# A nanobody against an actinomycete ATP-binding protein

A surface that mixes hydrocarbon with charge poses a chemical problem: a partner must cover the nonpolar side chains without stranding the charged ones away from water. The target here, an ATP-binding protein from Actinomycetes, presents such a surface, largely helical and rich in acidic residues.

Target sequence: MTPQAAQAAVDSACRRLRLPTVRAVIDEAVKVAEREQLTSHGFLAELLLAECDDRDRRSTLRRVAAAGFPRQKWLGDFDF

Starting nanobody: QVQLVETGGGLVQAGGSLRLSCATSGFPVIFYAMGWYRQAPGKERELVASIAATGSTEYADSVKGRFTISRDNAKNTISLEMNSLKPDDTAVYYCNIISNVRGYGGNWGQGTQVTVSS

Computed backbone of the complex, before any changes:
């Protein structure tokens, strides 16, 4: 697979798999991986964890806004 | 070893501006969501601004429109531009990674003091 074909395949796969964070950072991340001499597993792990973090960040902010209170305080309000 | 060094704090009058800088080392910042937190005496540390790896930003309502978070992945730095400062913004400011899954919690820098006088 050529470098151009690999780049296009990653972009297409990220769209299908809904990996917007990986898709946004991949081109710069490859340069960083070379400079920092990341292993293949290390590079893949960093990309996937970046996706996880961004998903969790959005989910956490949404839950706090929807609840209006800290979770433990909200649960205490429901105690019988 | 993950290290976070905050600079740019100081004493400023209300309505003034400051620019904070966070120098990171021990990790390539491009992979990380980052945030600025603050802690006033007797209060809990609170998140005031965040920036995703994508560059998407979020702000606490108390600072929205006045603060701007930015990242420079090539320099491994995160910045906070603070405008229209108020006495209530007085706190020690910290940067850190925002992650539930990476286990980097508890790795805080010394912070940088911001003091806003009336």
């Amino acid at each position: 697979m050529t470098p151009q074909a690999a780049q296009a395949a990653v972009d297409s796969a990220c769209r299908r798999l809904r990996l917007p964070t990986v898709r946004a950072v991949i081109d710069e991340a490859v340069k960083v991986a070379e400079r920092e001499q990341l292993t293949s597993h290390g590079f893949l792990a960093e990309l996937l964890l970046a996706e996880c973090d961004d998903r969790d960040r959005r989910s956490t902010l949404r839950r706090v806004a929807a609840a209006g209170f800290p979770r433990q305080k909200w649960l205490g309000d429901f105690d019988f | 070893q993950v290290q976070l060094v905050e600079t740019g704090g100081g004493l400023v009058q209300a309505g003034g501006s400051l620019r904070l800088s966070c120098a990171t080392s021990g990790f390539p910042v491009i992979f990380y969501a980052m945030g600025w937190y603050r802690q006033a005496p007797g209060k809990e540390r609170e998140l005031v601004a965040s920036i995703a790896a994508t560059g998407s930003t979020e702000y606490a309502d108390s600072v929205k429109g006045r603060f701007t978070i930015s990242r420079d992945n090539a320099k491994n730095t995160i910045s906070l531009e603070m405008n229209s400062l108020k006495p209530d913004d007085t706190a020690v400011y910290y940067c850190n990674i925002i992650s539930n899954v990476r286990g980097y919690g508890g790795n805080w820098g010394q912070g940088t003091q911001v003091t806003v006088s009336s």

The structures and all effects on binding are computational predictions, not measurements. Nanobody numbering is sequential. Mutations are always in the binder, and the residues they contact belong to the target. Each mutant is compared with the baseline, the best design so far, and only improvements are carried forward.

## 1. I30V and V101I

Ile30 in CDR1 lies against the target's Val25, Glu28, Ala29 and Val32, while Val101 in CDR3 only grazes the stretch from Leu49 to Asp56. Predicted recognition of the target improves, and this mutant becomes the baseline. The binder shifts, Val30 gives up Val25, and Ile101 settles against Cys52. The longer side chain may supply useful nonpolar contact, though neither mutation can be credited alone.

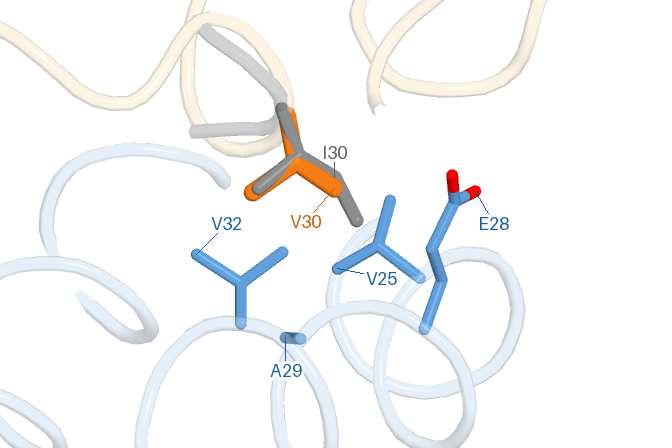
I30V beside Val25, Glu28, Ala29 and Val32, with the old side chain gray, the new one orange and target residues blue. Throughout, dashed lines are the polar contacts of just the one model drawn; the text counts only contacts that most of the models share.

## 2. T54S and N100T

Thr54 in CDR2 rests on Thr21 and Ala24; Asn100 in CDR3 skims Asp53, Asp56 and Thr60. Modelled binding is preserved. Ser54 loses Ala24 but hydrogen-bonds to Asp54, and Thr100 bonds to Asp56. These bonds may merely replace ones to water.

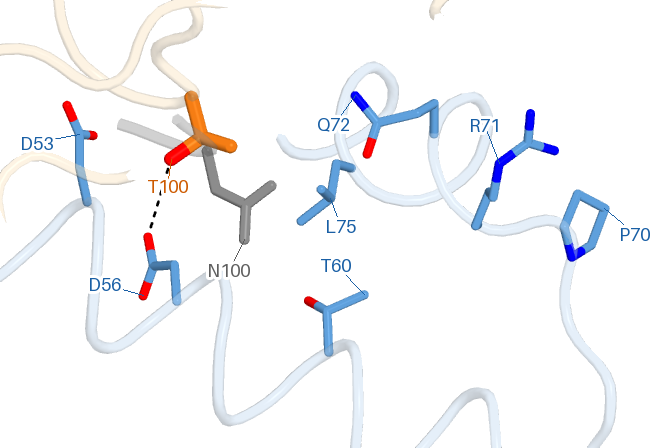
N100T with target residues including Asp53, Asp56 and Thr60.

## 3. P28T and G103L

Pro28 in CDR1 touches Val32, and Gly103 has no lasting partner. Grafting these mutations onto the baseline loosens its predicted grip. The binder shifts, yet Thr28 still meets Val32 and Leu103 finds no steady contact. The contacts leave the loss unexplained; replacing proline or glycine could alter loop shape.

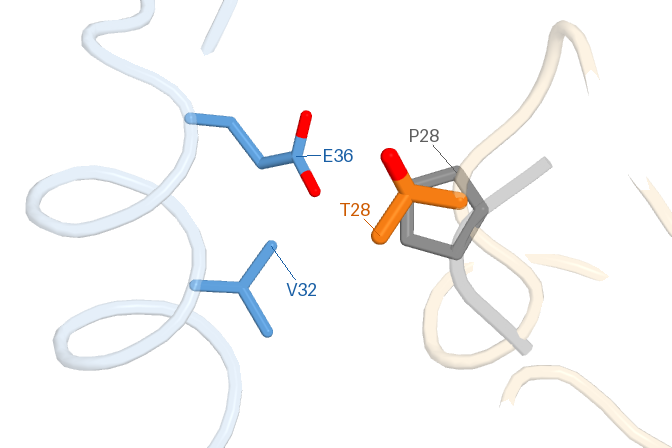
P28T near the target's Val32 and Glu36.

## 4. F31R and N100H

Phe31 in CDR1 nestles among Ala29, Leu38, Phe43, Glu46 and Leu47, whereas Asn100 makes only glancing contact. Computed binding is far weaker, and no reliable placement of the binder emerges. A charged guanidinium probably suits this mostly nonpolar pocket poorly, although His100 may contribute.

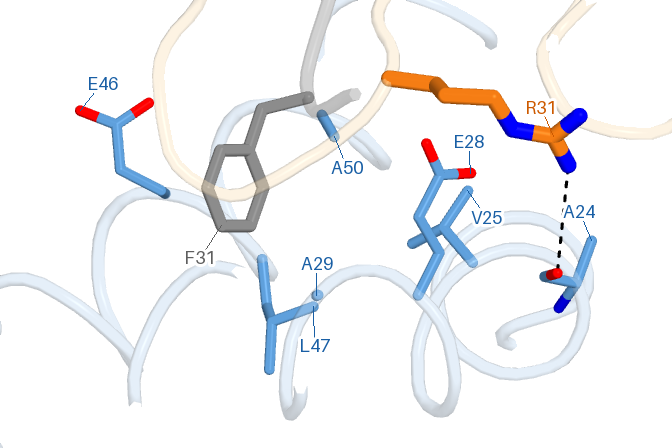
F31R with target residues including Ala29, Glu46 and Leu47.

## 5. F31L and I98Y

Phe31 occupies its pocket, and Ile98 in CDR3 brushes Asp53. In silico, affinity declines relative to the baseline. In a shifted complex, Tyr98 meets Arg57, while Leu31 touches Val25, Ala29 and Val32 but leaves Leu38, Phe43 and Leu47. Nonpolar character alone seems insufficient without the ring's shape and reach.

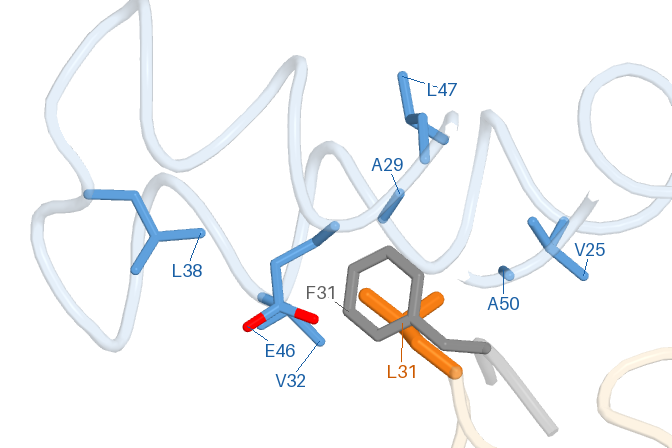
F31L among target residues including Val25, Ala29, Val32 and Leu38.

## 6. P28L and A52L

Pro28 touches only Val32, and Ala52 in CDR2 makes marginal contact with Asp54 and Arg57. Predicted binding rises, making this mutant the baseline. Leu28 extends across Val32, Glu36 and Leu38, Leu52 lies against Arg57, and the binder's Asn100 gains Phe80. Either leucine could help by covering more hydrocarbon, including the methylene groups of charged side chains.

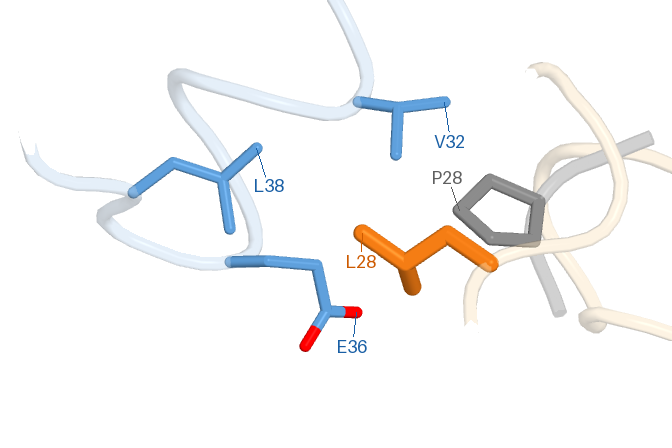
P28L beside the target's Val32, Glu36 and Leu38.

## 7. V30K and I101V

Val30 contacts Glu28, Ala29 and Val32; Ile101 contacts Cys52 and Asp56. Modelled recognition is far poorer than in the baseline. The binder shifts: Lys30 keeps only Glu28, without a salt bridge, Val101 loses Cys52, and Leu28 leaves Glu36 and Leu38. Lost nonpolar contact in both loops is a plausible cause.

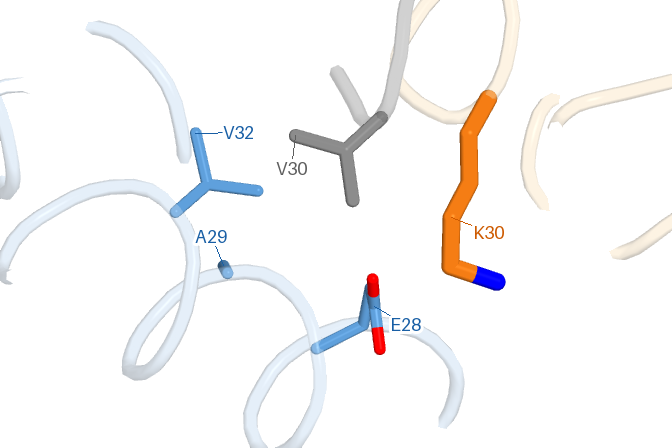
V30K near the target's Glu28, Ala29 and Val32.

## 8. V30H and I101G

Again Val30 starts against Glu28, Ala29 and Val32, and Ile101 against Cys52 and Asp56. Predicted binding is impaired. His30 keeps valine's partners and hydrogen-bonds to the backbone of Val25 and Ala29, but Gly101 holds nothing, and Phe31 loses Phe43. The new bonds apparently cannot repay the lost packing.

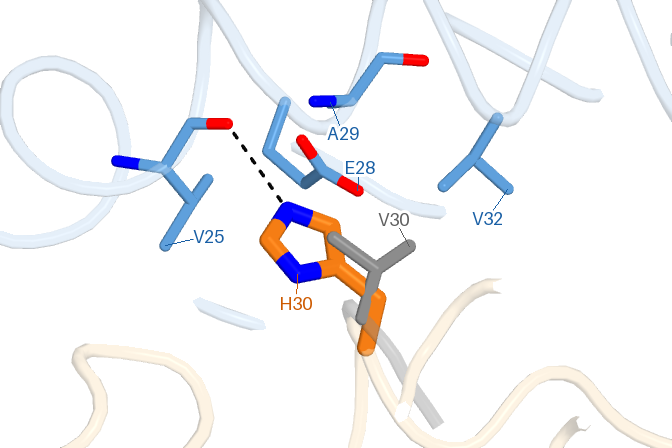
V30H with the target's Val25, Glu28, Ala29 and Val32.

## 9. I98L and S99G

Ile98 makes a backbone hydrogen bond with Arg57, and Ser99 bonds to Asp53. Grafting in both mutations leaves the modelled grip essentially unchanged. Leu98 leans on Arg57, while Gly99 only grazes Phe80. The serine's bond therefore appears dispensable.

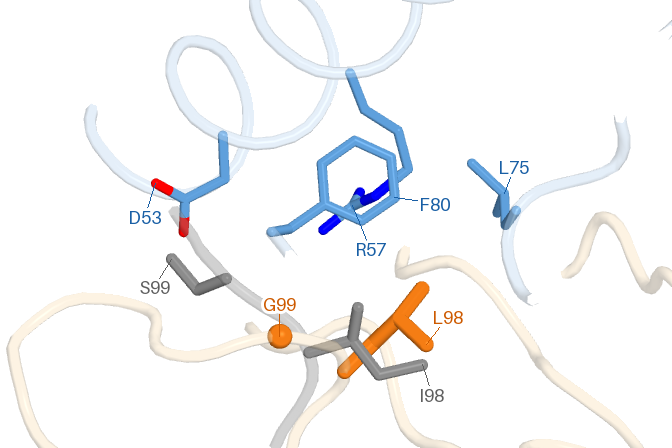
I98L and S99G with the target's Asp53, Arg57, Leu75 and Phe80.

## 10. L28P and A53V

Leu28 spans Val32, Glu36 and Leu38; Ala53 in CDR2 skims Thr21 and Val25. The computed result is weaker binding. Val53 engages Thr21, Val25 and Ala50, but Pro28 retains only Val32. This is consistent with leucine's reach mattering, though Val53 could carry its own cost.

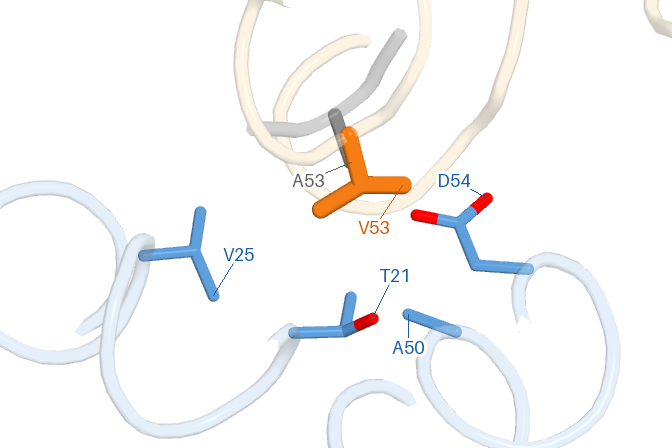
A53V among the target's Thr21, Val25, Ala50 and Asp54.

## 11. F31N and Y59F

Phe31 sits against Leu38, Phe43 and their neighbours, while Tyr59 in CDR2 brushes Trp74. In silico, affinity falls far below the baseline, and the binder's position becomes uncertain. A small polar amide in the pocket is a likelier cause than removal of a peripheral hydroxyl.

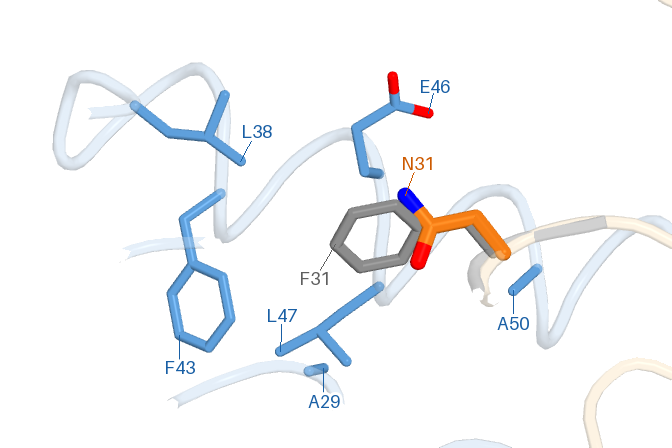
F31N laid onto the earlier design's pose, with target residues including Leu38, Phe43 and Leu47.

## 12. F31Y and R102Y

Phe31 fills the pocket; Arg102 in CDR3 forms salt bridges with Glu46 and Asp53 and lies along Leu49. Predicted binding drops sharply. Tyr31 loses Leu38 and Phe43, and Tyr102 trades the salt bridges for hydrogen bonds to the backbone of Leu49 and Ala50. The added hydroxyl at 31, the lost charge at 102, or both may be responsible.

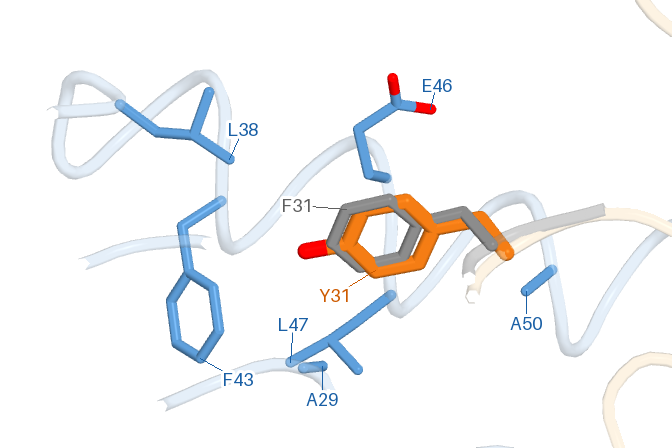
F31Y among target residues including Ala29, Leu38, Phe43 and Ala50.

## 13. F31W and S50T

Phe31 contacts the pocket's lining, and Ser50 in CDR2 scarcely reaches Trp74. Predicted recognition is much poorer. Thr50 only grazes Arg57. Trp31 keeps most of phenylalanine's partners but loses Leu38, and nearby Tyr32 in the binder loses its hydrogen bond to Glu46. The larger indole may dislodge its neighbours.

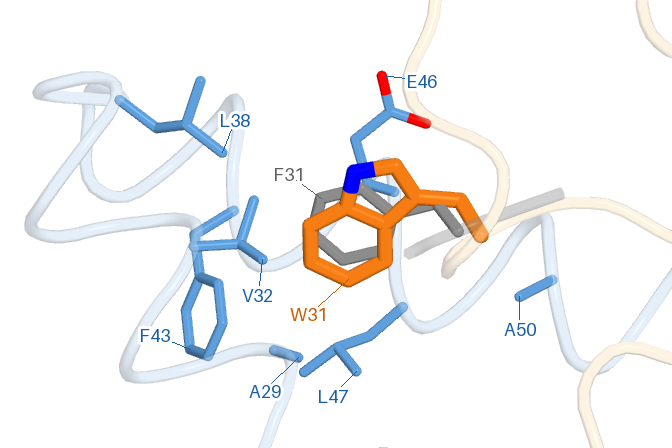
F31W with target residues including Val32, Leu38, Phe43 and Glu46.

## 14. Y32F and I101L

Tyr32 hydrogen-bonds to Glu46, and Ile101 rests on Cys52 and Asp56. Computed binding is preserved. Phe32 hardly meets Glu46, while Leu101 keeps Cys52 and makes a backbone hydrogen bond with Asp53. The tyrosine hydroxyl seems optional, and either leucine or isoleucine appears adequate at 101.

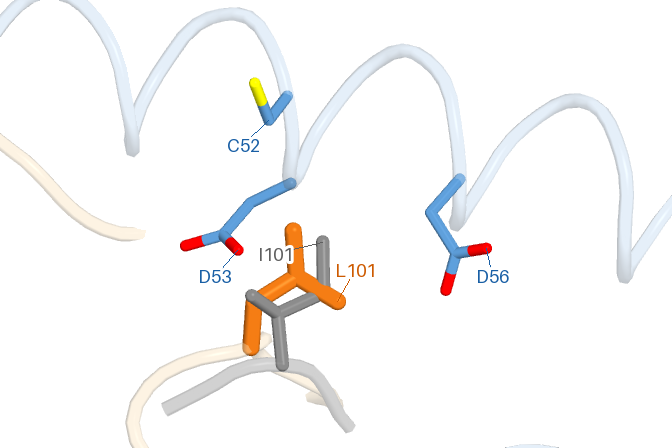
I101L beside the target's Cys52, Asp53 and Asp56.

## 15. F31K and T54H

Phe31 is in its pocket, and Thr54 covers Thr21 and Ala24. Grafting these mutations onto the baseline greatly loosens its predicted grip, leaving no dependable model of the complex. As with arginine, nearby Glu46 apparently cannot make a cation welcome at 31, though His54 may also interfere.

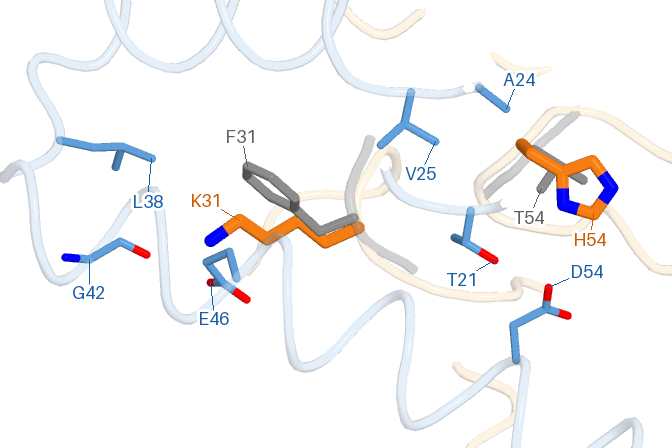
F31K and T54H laid onto the earlier design's pose, with target residues including Thr21, Ala24, Leu38 and Glu46.

## 16. Y32Q and S50A

Tyr32 bonds to Glu46, and Ser50 skims Trp74. Computed binding is about the same. Gln32 only brushes Glu46 and Asp53, and Ala50 grazes Leu75. Even the ring at 32 seems unnecessary, perhaps helped by a new hydrogen bond from the binder's Asn100 to Asp53.

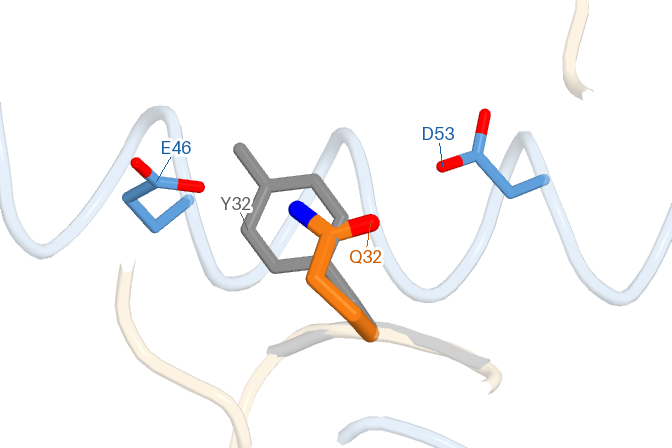
Y32Q near the target's Glu46 and Asp53.

## 17. F31I and Y59E

Phe31 reaches Leu38, Phe43 and Leu47, while Tyr59 lies at the fringe by Trp74. In silico, affinity declines steeply. The binder shifts, Ile31 touches only Val25, Ala29 and Glu46, and Glu59 has no stable partner. Like leucine, isoleucine probably underfills the pocket; the added negative charge may also hurt.

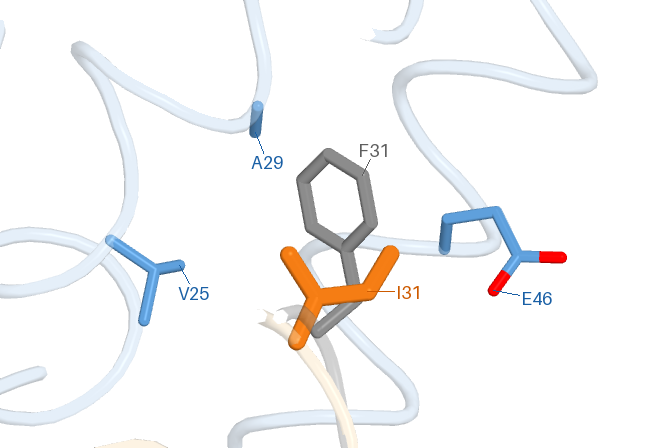
F31I with the target's Val25, Ala29 and Glu46, the old binder laid onto the new pose.

## 18. L52V and S99K

Leu52 lies against Arg57, and Ser99 bonds to Asp53. Predicted binding stays level. Val52 keeps Arg57, suggesting that a smaller aliphatic group suffices. Lys99 forms a salt bridge with Asp79, whose benefit may be offset by the cost of shedding water.

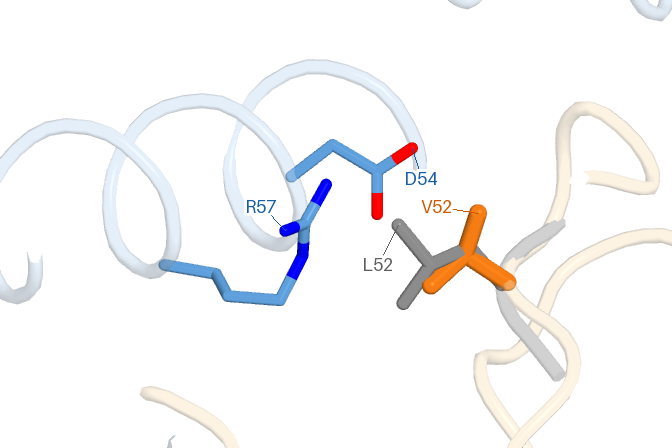
L52V beside the target's Asp54 and Arg57.

## What the target wants

The best design is mutant 6, carrying P28L, I30V, A52L and V101I. Its modelled interface is confident, and it is predicted to bind far better than the starting nanobody.

Final nanobody: QVQLVETGGGLVQAGGSLRLSCATSGFLVVFYAMGWYRQAPGKERELVASILATGSTEYADSVKGRFTISRDNAKNTISLEMNSLKPDDTAVYYCNIISNIRGYGGNWGQGTQVTVSS

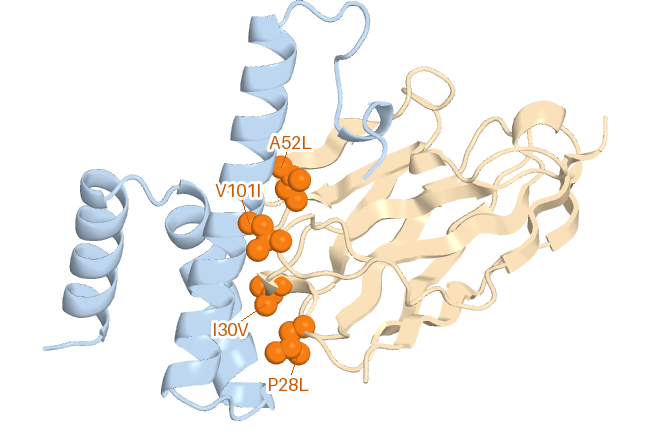
The final complex, target pale blue and binder pale orange, with side chains that differ from the start as orange spheres.

The predictions favor a nonpolar CDR1 centred on Phe31, seated among the target's Ala29, Leu38, Phe43 and Leu47. Every mutant replacing it fares worse, although each carries a second mutation. Beside it, they favor leucine at 28, reaching Leu38, and valine at 30, against Ala29 and Val32.

Elsewhere they favor leucine or valine at binder position 52, against Arg57, and isoleucine or leucine at 101, against Cys52. Arg102, paired with the target's Glu46 and Asp53, appears worth keeping, though the evidence rests on one double mutant. Binder positions 32, 50 and 99 look tolerant.

The predictions argue against charged, polar or differently shaped residues at 31, lysine or histidine at 30 combined with a smaller residue at 101, and trading nonpolar contact for extra hydrogen bonds.